Side-chain edits to a minibinder against a Tr-type G domain

The binder covers a surface of the Tr-type G domain-containing protein from Methanobacteriaceae where β-strands meet a helix and several loops. Aromatic and aliphatic side chains lie there among polar and charged ones, and the 68-residue minibinder presents two helices to them. All structures and outcomes here are computed predictions, and none is a laboratory measurement.

Target: MDALKVVVFGALNAGKTTFVERLSGNELFLKGEYEDITTSFDFVQIEQGGFLIHLFASPGHRRFSFMWETLATGMDGAILLIDSTVGITPVDFELIKFIEGYDVPYVIAANKEDISRLDPEVIRAELNLSGDVPIFNTSALNDDDLASFMDNLINEITGKNK

Starting binder: MKLYVINEDGKVLDKKEILKEFRKIIGRLWYNLMKSDDEKEQKDINKLIDLSMELESIVIKIYDRQNQ

Predicted complex (target, then binder):
Amino acid sequence: MDALKVVVFGALNAGKTTFVERLSGNELFLKGEYEDITTSFDFVQIEQGGFLIHLFASPGHRRFSFMWETLATGMDGAILLIDSTVGITPVDFELIKFIEGYDVPYVIAANKEDISRLDPEVIRAELNLSGDVPIFNTSALNDDDLASFMDNLINEITGKNK
Amino acid sequence: MKLYVINEDGKVLDKKEILKEFRKIIGRLWYNLMKSDDEKEQKDINKLIDLSMELESIVIKIYDRQNQ
């Protein structure tokens, strides 16, 4: 089983911790094991699509931007988590420019769609994204959407990195 | 010769248990990385995370081959 390193970037309060926690496999598998593991909810392992995926949520506060380079070292792909209730923020622009410096596949997750939905094409235009960058509306409250998101992420990382 | 991963009680671990042990190791390293305020320490911990992930991947690949 090949390992994938994925870093989840996003502004403070974008929901990175909850998002990573909910992506961590199926609900039944992880509830009790999370309590036995003395790890941050900002890191999870996911077995999906024949890959062992390690998701690491970056610190959200801008003062920790010096850690972005260290965290991105060796990553196979990235997720930019956007808070759909707030919209595009200055940190989101900084993160996009940073991620694009690494020449790895990345996707945009417009989170909190259960509360407010941003049009993916508005996001693409505001961030000046290539048409090839996938943009997904997601909610941490819907497990089926999160599983589908992971399949699409894996396909972006493995299909476009060849 | 087969590879066996054994916990501190002498139990031979299965694949799920091996993944859990690596999750604990990597998770503790991640926690320490987030708590570190020294850049050299942060880089060393991140390297330990990357090496731990590589080791995990190799161990799991060997385990999968020998248990087919």

Each step edits the template, meaning the best design so far, and is compared with it.

The first step makes Arg23→Glu and Gln42→Arg. Binder Arg23 forms a salt bridge with target Glu33 and touches Leu30 and Gln45, while binder Gln42 meets target Phe66 and Met67. The variant is predicted to bind about as well as the template, which stays. Its placement is uncertain, so the tie says little about either position.

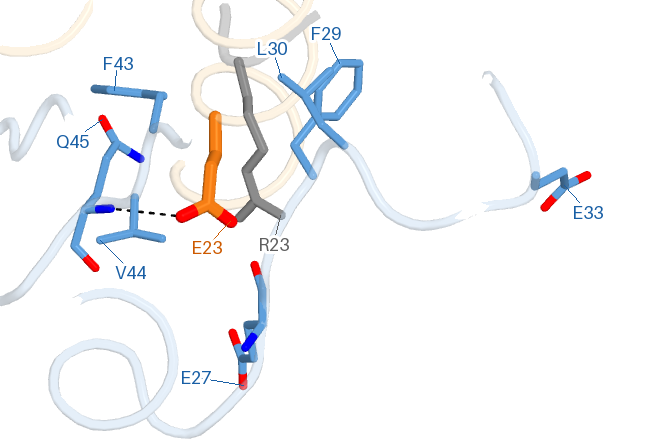
Arg23→Glu near target Leu30, Glu33 and Gln45, with the old side chain gray, the new one orange and target residues blue. In every panel, a dashed line is a polar contact in that particular model; the discussion ignores those that don't recur across predictions.

Next come Leu33→Ile and Asp50→Glu. Binder Leu33 rests against target Met67 and Leu71, and binder Asp50 pairs with the charge of target Lys5. Predicted affinity declines. The variant cannot be placed reliably, so contacts do not explain why two chemically conservative edits fare this way.

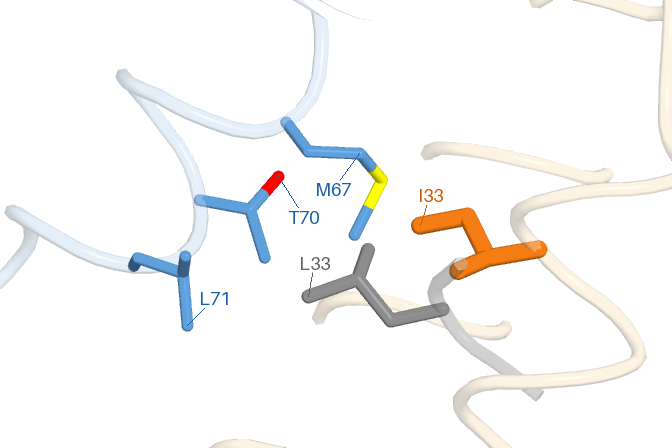
Leu33→Ile beside target Met67, Thr70 and Leu71.

Asn46→Glu and Glu56→Leu follow. Binder Asn46 hydrogen-bonds to the backbone of target Thr70, and binder Glu56 to target Gln45 and His54. Put simply, the binder is expected to stick less tightly. Its position is again unresolved, but leucine cannot make the glutamate's hydrogen bonds, and glutamate lacks asparagine's donor group, so either loss could matter.

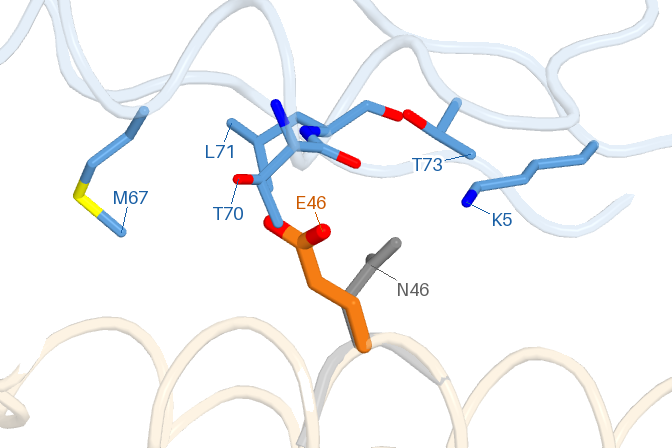
Asn46→Glu, overlaid on the template's pose, near target Lys5, Thr70 and Thr73.

Met53→Ile alters a second-helix residue lying against target Lys5, His54 and Phe56. This variant is a stronger binder in the prediction and becomes the template. Ile53 keeps the His54 and Phe56 contacts. A less flexible hydrophobic side chain may cover this strand surface at a lower cost in ordering.

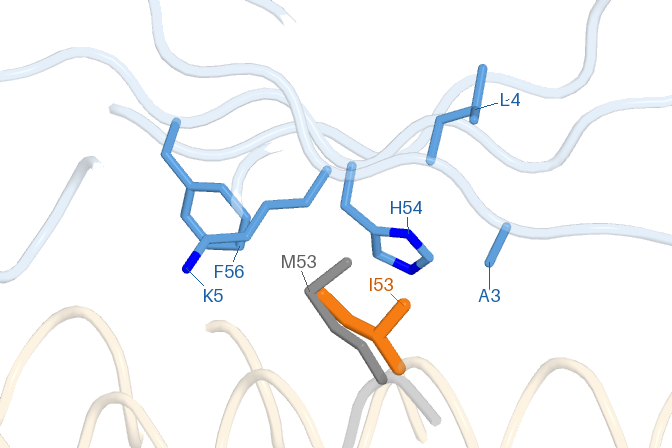
Met53→Ile against target Lys5, His54 and Phe56.

The next step combines Asp50→Asn and Asp64→Glu. Binder Asp50 has its salt bridge to target Lys5, and binder Asp64 only grazes target Met1. Computed affinity improves, and both edits are carried forward. Asn50 hydrogen-bonds to Lys5 and the backbone of target Thr73, while the longer Glu64 reaches the Met1 backbone. Either new backbone bond could account for the gain.

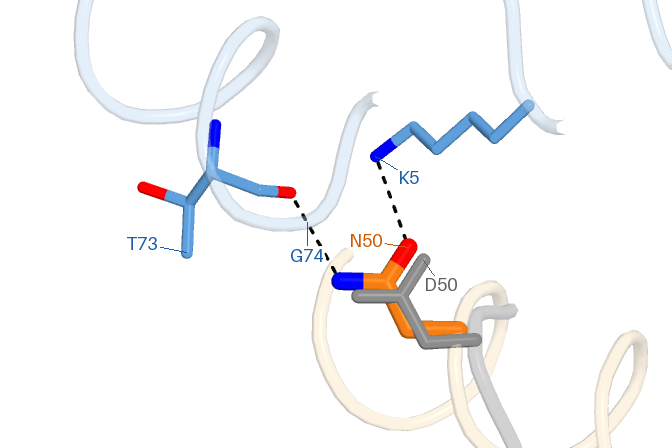
Asp50→Asn beside target Lys5, Thr73 and Gly74.

Met34→Val and Ile53→Ser shorten two binder side chains, the first touching target Pro59 and the second now touching target Lys5, His54 and Phe56. The modelled binder holds on less tightly. Val34 hardly reaches Pro59 or Met67, Ser53 trades its packing for a hydrogen bond to His54, and binder Arg28 leaves target Tyr34. Reduced hydrophobic coverage is a likely cause.

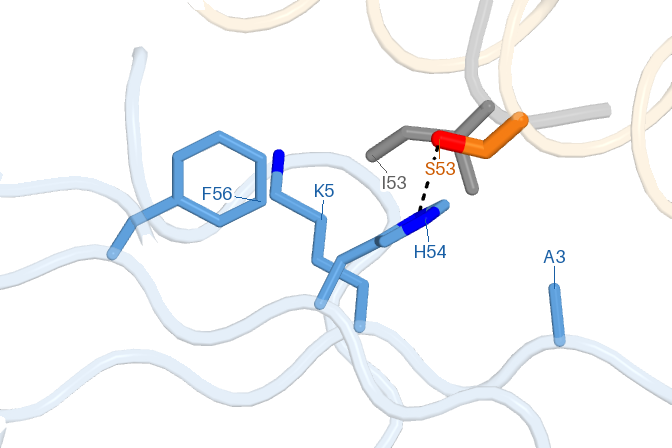
Ile53→Ser facing target Lys5, His54 and Phe56.

Ile60→Leu edits a binder residue in marginal contact with target Met1. The variant is predicted to be no different in binding, and Ile60 stays. Leu60 brushes target Met1 and Leu52, and binder Trp30 picks up target Ala57. The position is probably too peripheral for this change of shape to count.

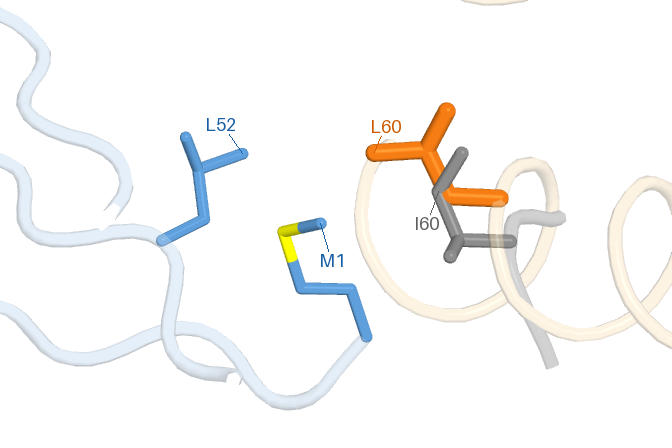
Ile60→Leu near target Met1 and Leu52.

Asn50→Tyr replaces the binder amide that bonds to target Lys5 and Thr73. Predicted affinity falls sharply, and no dependable binding geometry emerges. With only one edit, the loss belongs to this position. A bulky ring probably cannot fit where the small amide sits or reproduce its bonds.

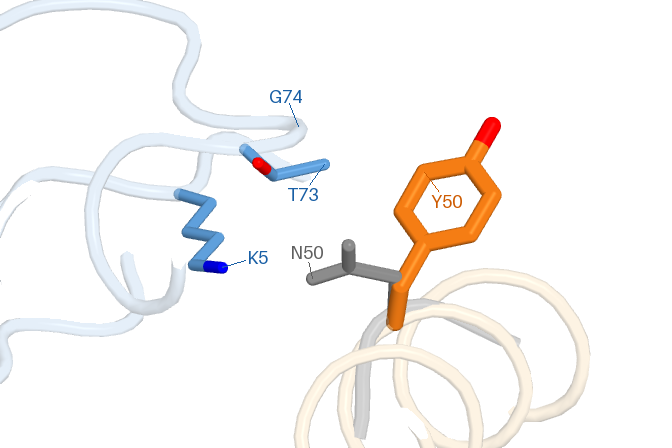
Asn50→Tyr, overlaid on the template's pose, near target Lys5, Thr73 and Gly74.

Lys24→Tyr and Glu56→Tyr come next. Binder Lys24 touches target Tyr34, and binder Glu56 lies on target Leu52 while bonding to Gln45 and His54. The binder is expected to stick far less tightly, and its placement is uncertain. Both variants lacking Glu56 fare poorly, which suggests that its hydrogen bonds matter, although each carries a second edit.

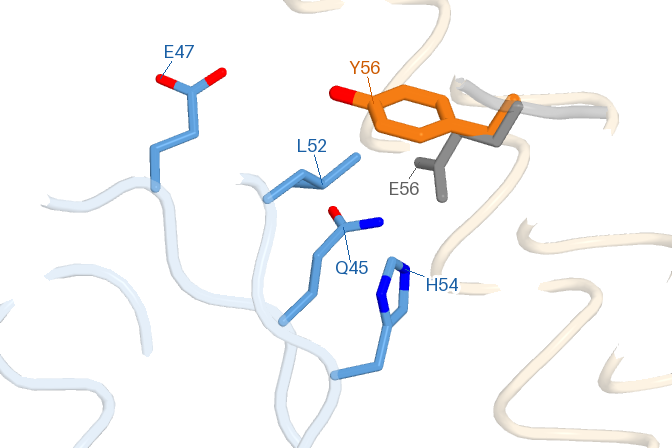
Glu56→Tyr, overlaid on the template's pose, among target Gln45, Glu47, Leu52 and His54.

Arg23→Ala and Gln42→Ala return to the first pair of positions. In this template, binder Arg23 touches target Gln45 without its original salt bridge, and binder Gln42 skims target Phe66, Met67 and Thr70. The variant is a stronger predicted binder and becomes the template. Ala23 retains Gln45, and Ala42 settles against Phe66. Binder Glu39 also meets Phe66, and the backbone of binder Leu19 bonds to Gln45. Trimming long side chains may let the helices seat more closely, though the edits cannot be credited separately.

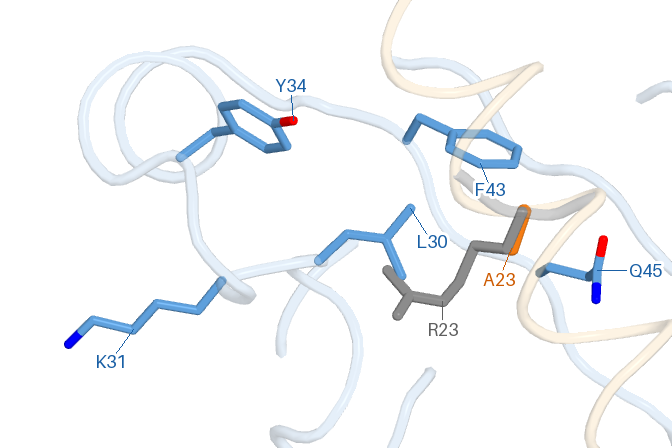
Arg23→Ala near target Leu30, Phe43 and Gln45.

Ala42→Ser adds a hydroxyl to the binder residue touching target Phe66. Computed affinity shows no real departure from the template, which is retained. Ser42 makes the same contact, suggesting that either small side chain will serve.

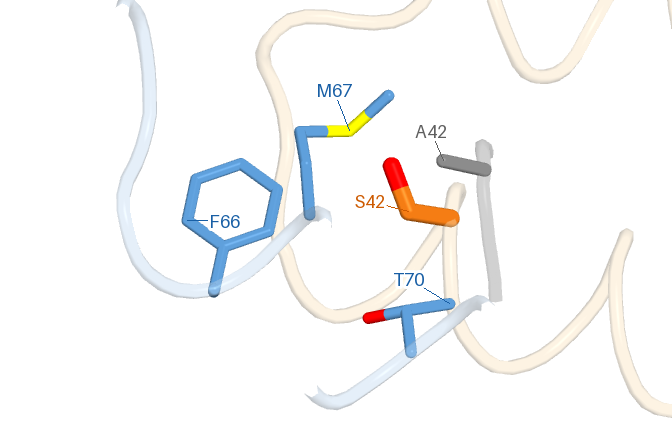
Ala42→Ser beside target Phe66, Met67 and Thr70.

Lys15→Arg exchanges the binder's salt-bridge partner for target Glu47. The binder is expected to stick just as before, and Lys15 stays. Arg15 forms the same bridge, so the two positive groups appear interchangeable here.

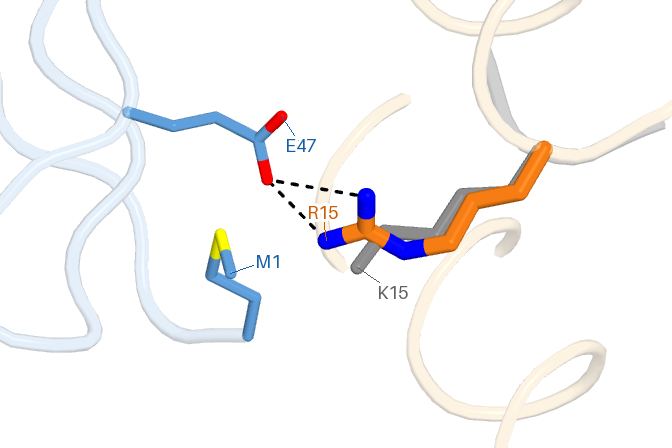
Lys15→Arg near target Met1 and Glu47.

Leu19→Trp and Arg28→Val both lie in the first helix. Binder Leu19 contacts target Leu52 and bonds through its backbone to Gln45, while binder Arg28 only just reaches target Ile37. The variant is a weaker binder in the prediction. Trp19 spreads over target Met1, Glu47 and Leu52 but lacks the backbone bond, and Val28 makes no lasting contact. Binder Lys15 loses its bridge to Glu47, and binder Tyr31 leaves target Phe41. The large indole may displace polar interactions worth more than its added surface.

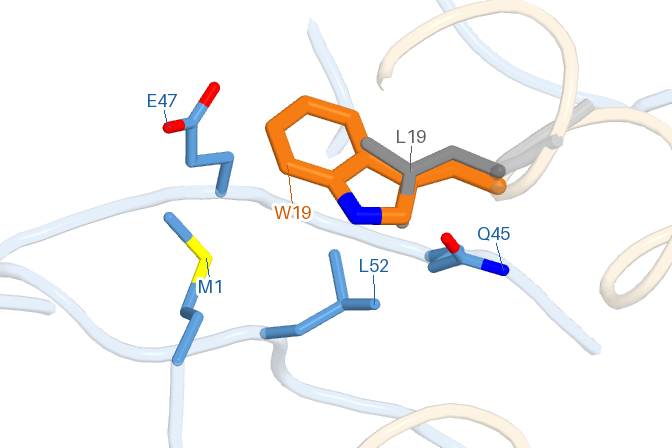
Leu19→Trp among target Met1, Gln45, Glu47 and Leu52.

The following step makes Trp30→Tyr and Leu33→Phe. Binder Trp30 sits among target Phe41, Phe43, Phe56, Ala57 and Leu71, whereas binder Leu33 now makes only glancing contact with target Met67, Thr70 and Leu71. Predicted affinity improves, and both edits are kept. Tyr30 lies against target Asp42, Phe56 and Leu71 and hydrogen-bonds to the Ala57 backbone, while Phe33 engages all three helix residues. Binder Tyr31 shifts from target Phe41 to Thr38, and binder Lys43 meets target Thr70. The gain plausibly reflects a polar anchor, fuller packing, or both.

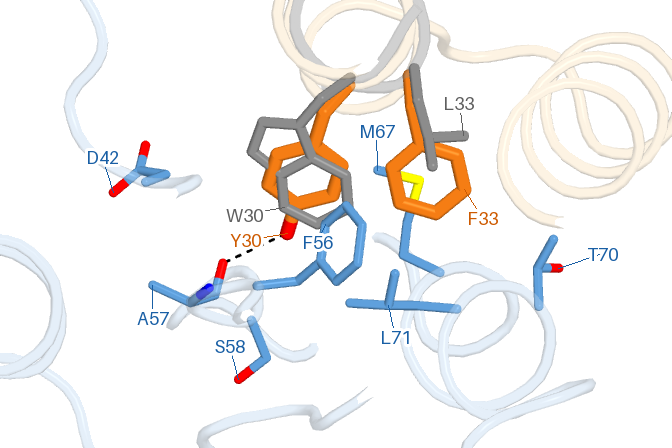
Trp30→Tyr and Leu33→Phe with target Asp42, Phe56, Ala57, Met67, Thr70 and Leu71.

Tyr30→His and Met34→Phe alter the binder ring bonded to target Ala57 and the methionine resting on target Pro59. The modelled binder sticks less tightly. His30 bonds to the backbones of both target Asp42 and Ala57, keeps the tyrosine's packing partners and adds Phe43. Phe34 still meets Pro59, and binder Tyr31 moves back to target Phe41. These contacts do not explain the decline, though burying the more polar histidine may carry a cost.

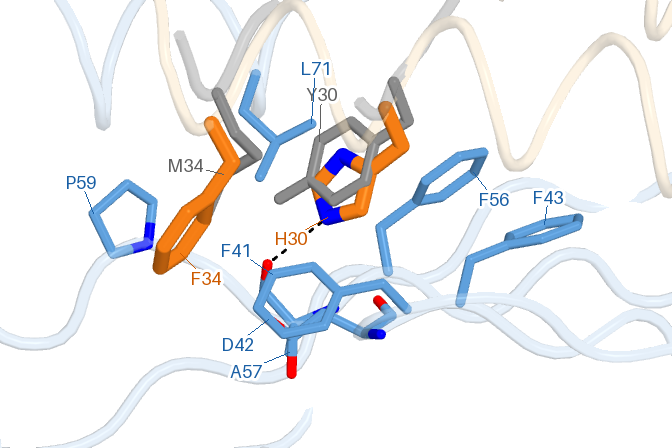
Tyr30→His and Met34→Phe near target Asp42, Phe43, Phe56, Ala57 and Pro59.

Lys24→Leu changes a binder residue that now leans on target Leu30. The variant is predicted to bind much like the template, so Lys24 stays. Leu24 touches target Phe29 as well as Leu30, while binder Tyr31 loses target Thr38. The small gain and loss may cancel.

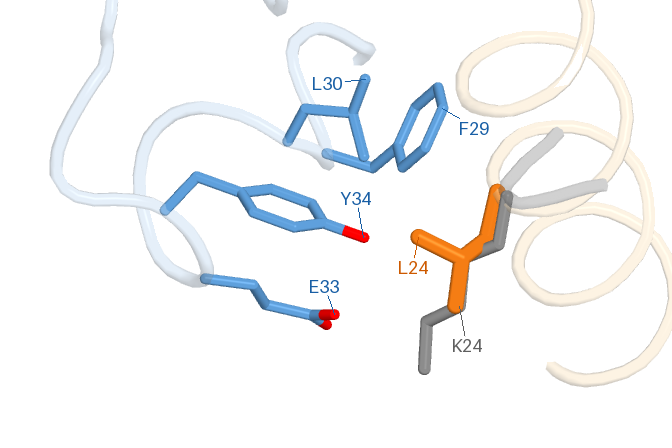
Lys24→Leu beside target Phe29 and Leu30.

The best design overall carries Arg23→Ala, Trp30→Tyr, Leu33→Phe, Gln42→Ala, Asp50→Asn, Met53→Ile and Asp64→Glu. It is predicted to bind far better than the starting design, with a confidently modelled interface.

Final binder: MKLYVINEDGKVLDKKEILKEFAKIIGRLYYNFMKSDDEKEAKDINKLINLSIELESIVIKIYERQNQ

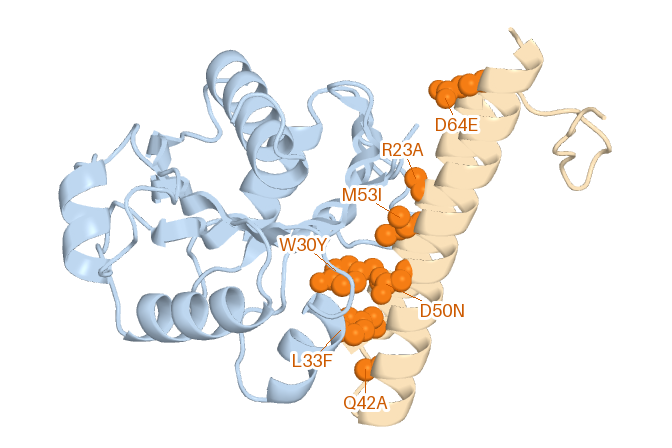
The final complex, with the target pale blue, the binder pale orange and side chains that differ from the start as orange spheres.

The predictions favor a hydrophobic center over target Phe43, Phe56, Met67 and Leu71, supplied by binder Ile26, Tyr30, Phe33, Ile49 and Ile53, with binder Met34 covering target Pro59. Isoleucine at 53 is the only gain traced to a single edit. Tyrosine at 30, which also bonds to the target backbone, and phenylalanine at 33 are favored as a pair.

Around this center, the predictions favor well-fitted polar groups. Binder Asn46 and Asn50 bond to target Lys5 and the backbone at Thr70 and Thr73, binder Glu56 to target Gln45 and His54, and binder Glu64 to the target Met1 backbone. Binder position 15 accepts lysine or arginine opposite target Glu47. Small residues suit binder positions 23 and 42, while 24 and 60 tolerate leucine without benefit.

The clearest thing to avoid is a bulky ring at binder position 50. On evidence from paired edits only, the predictions also disfavor giving up Asn46, Glu56 or Met34, and placing tryptophan at 19, histidine at 30 or serine at 53.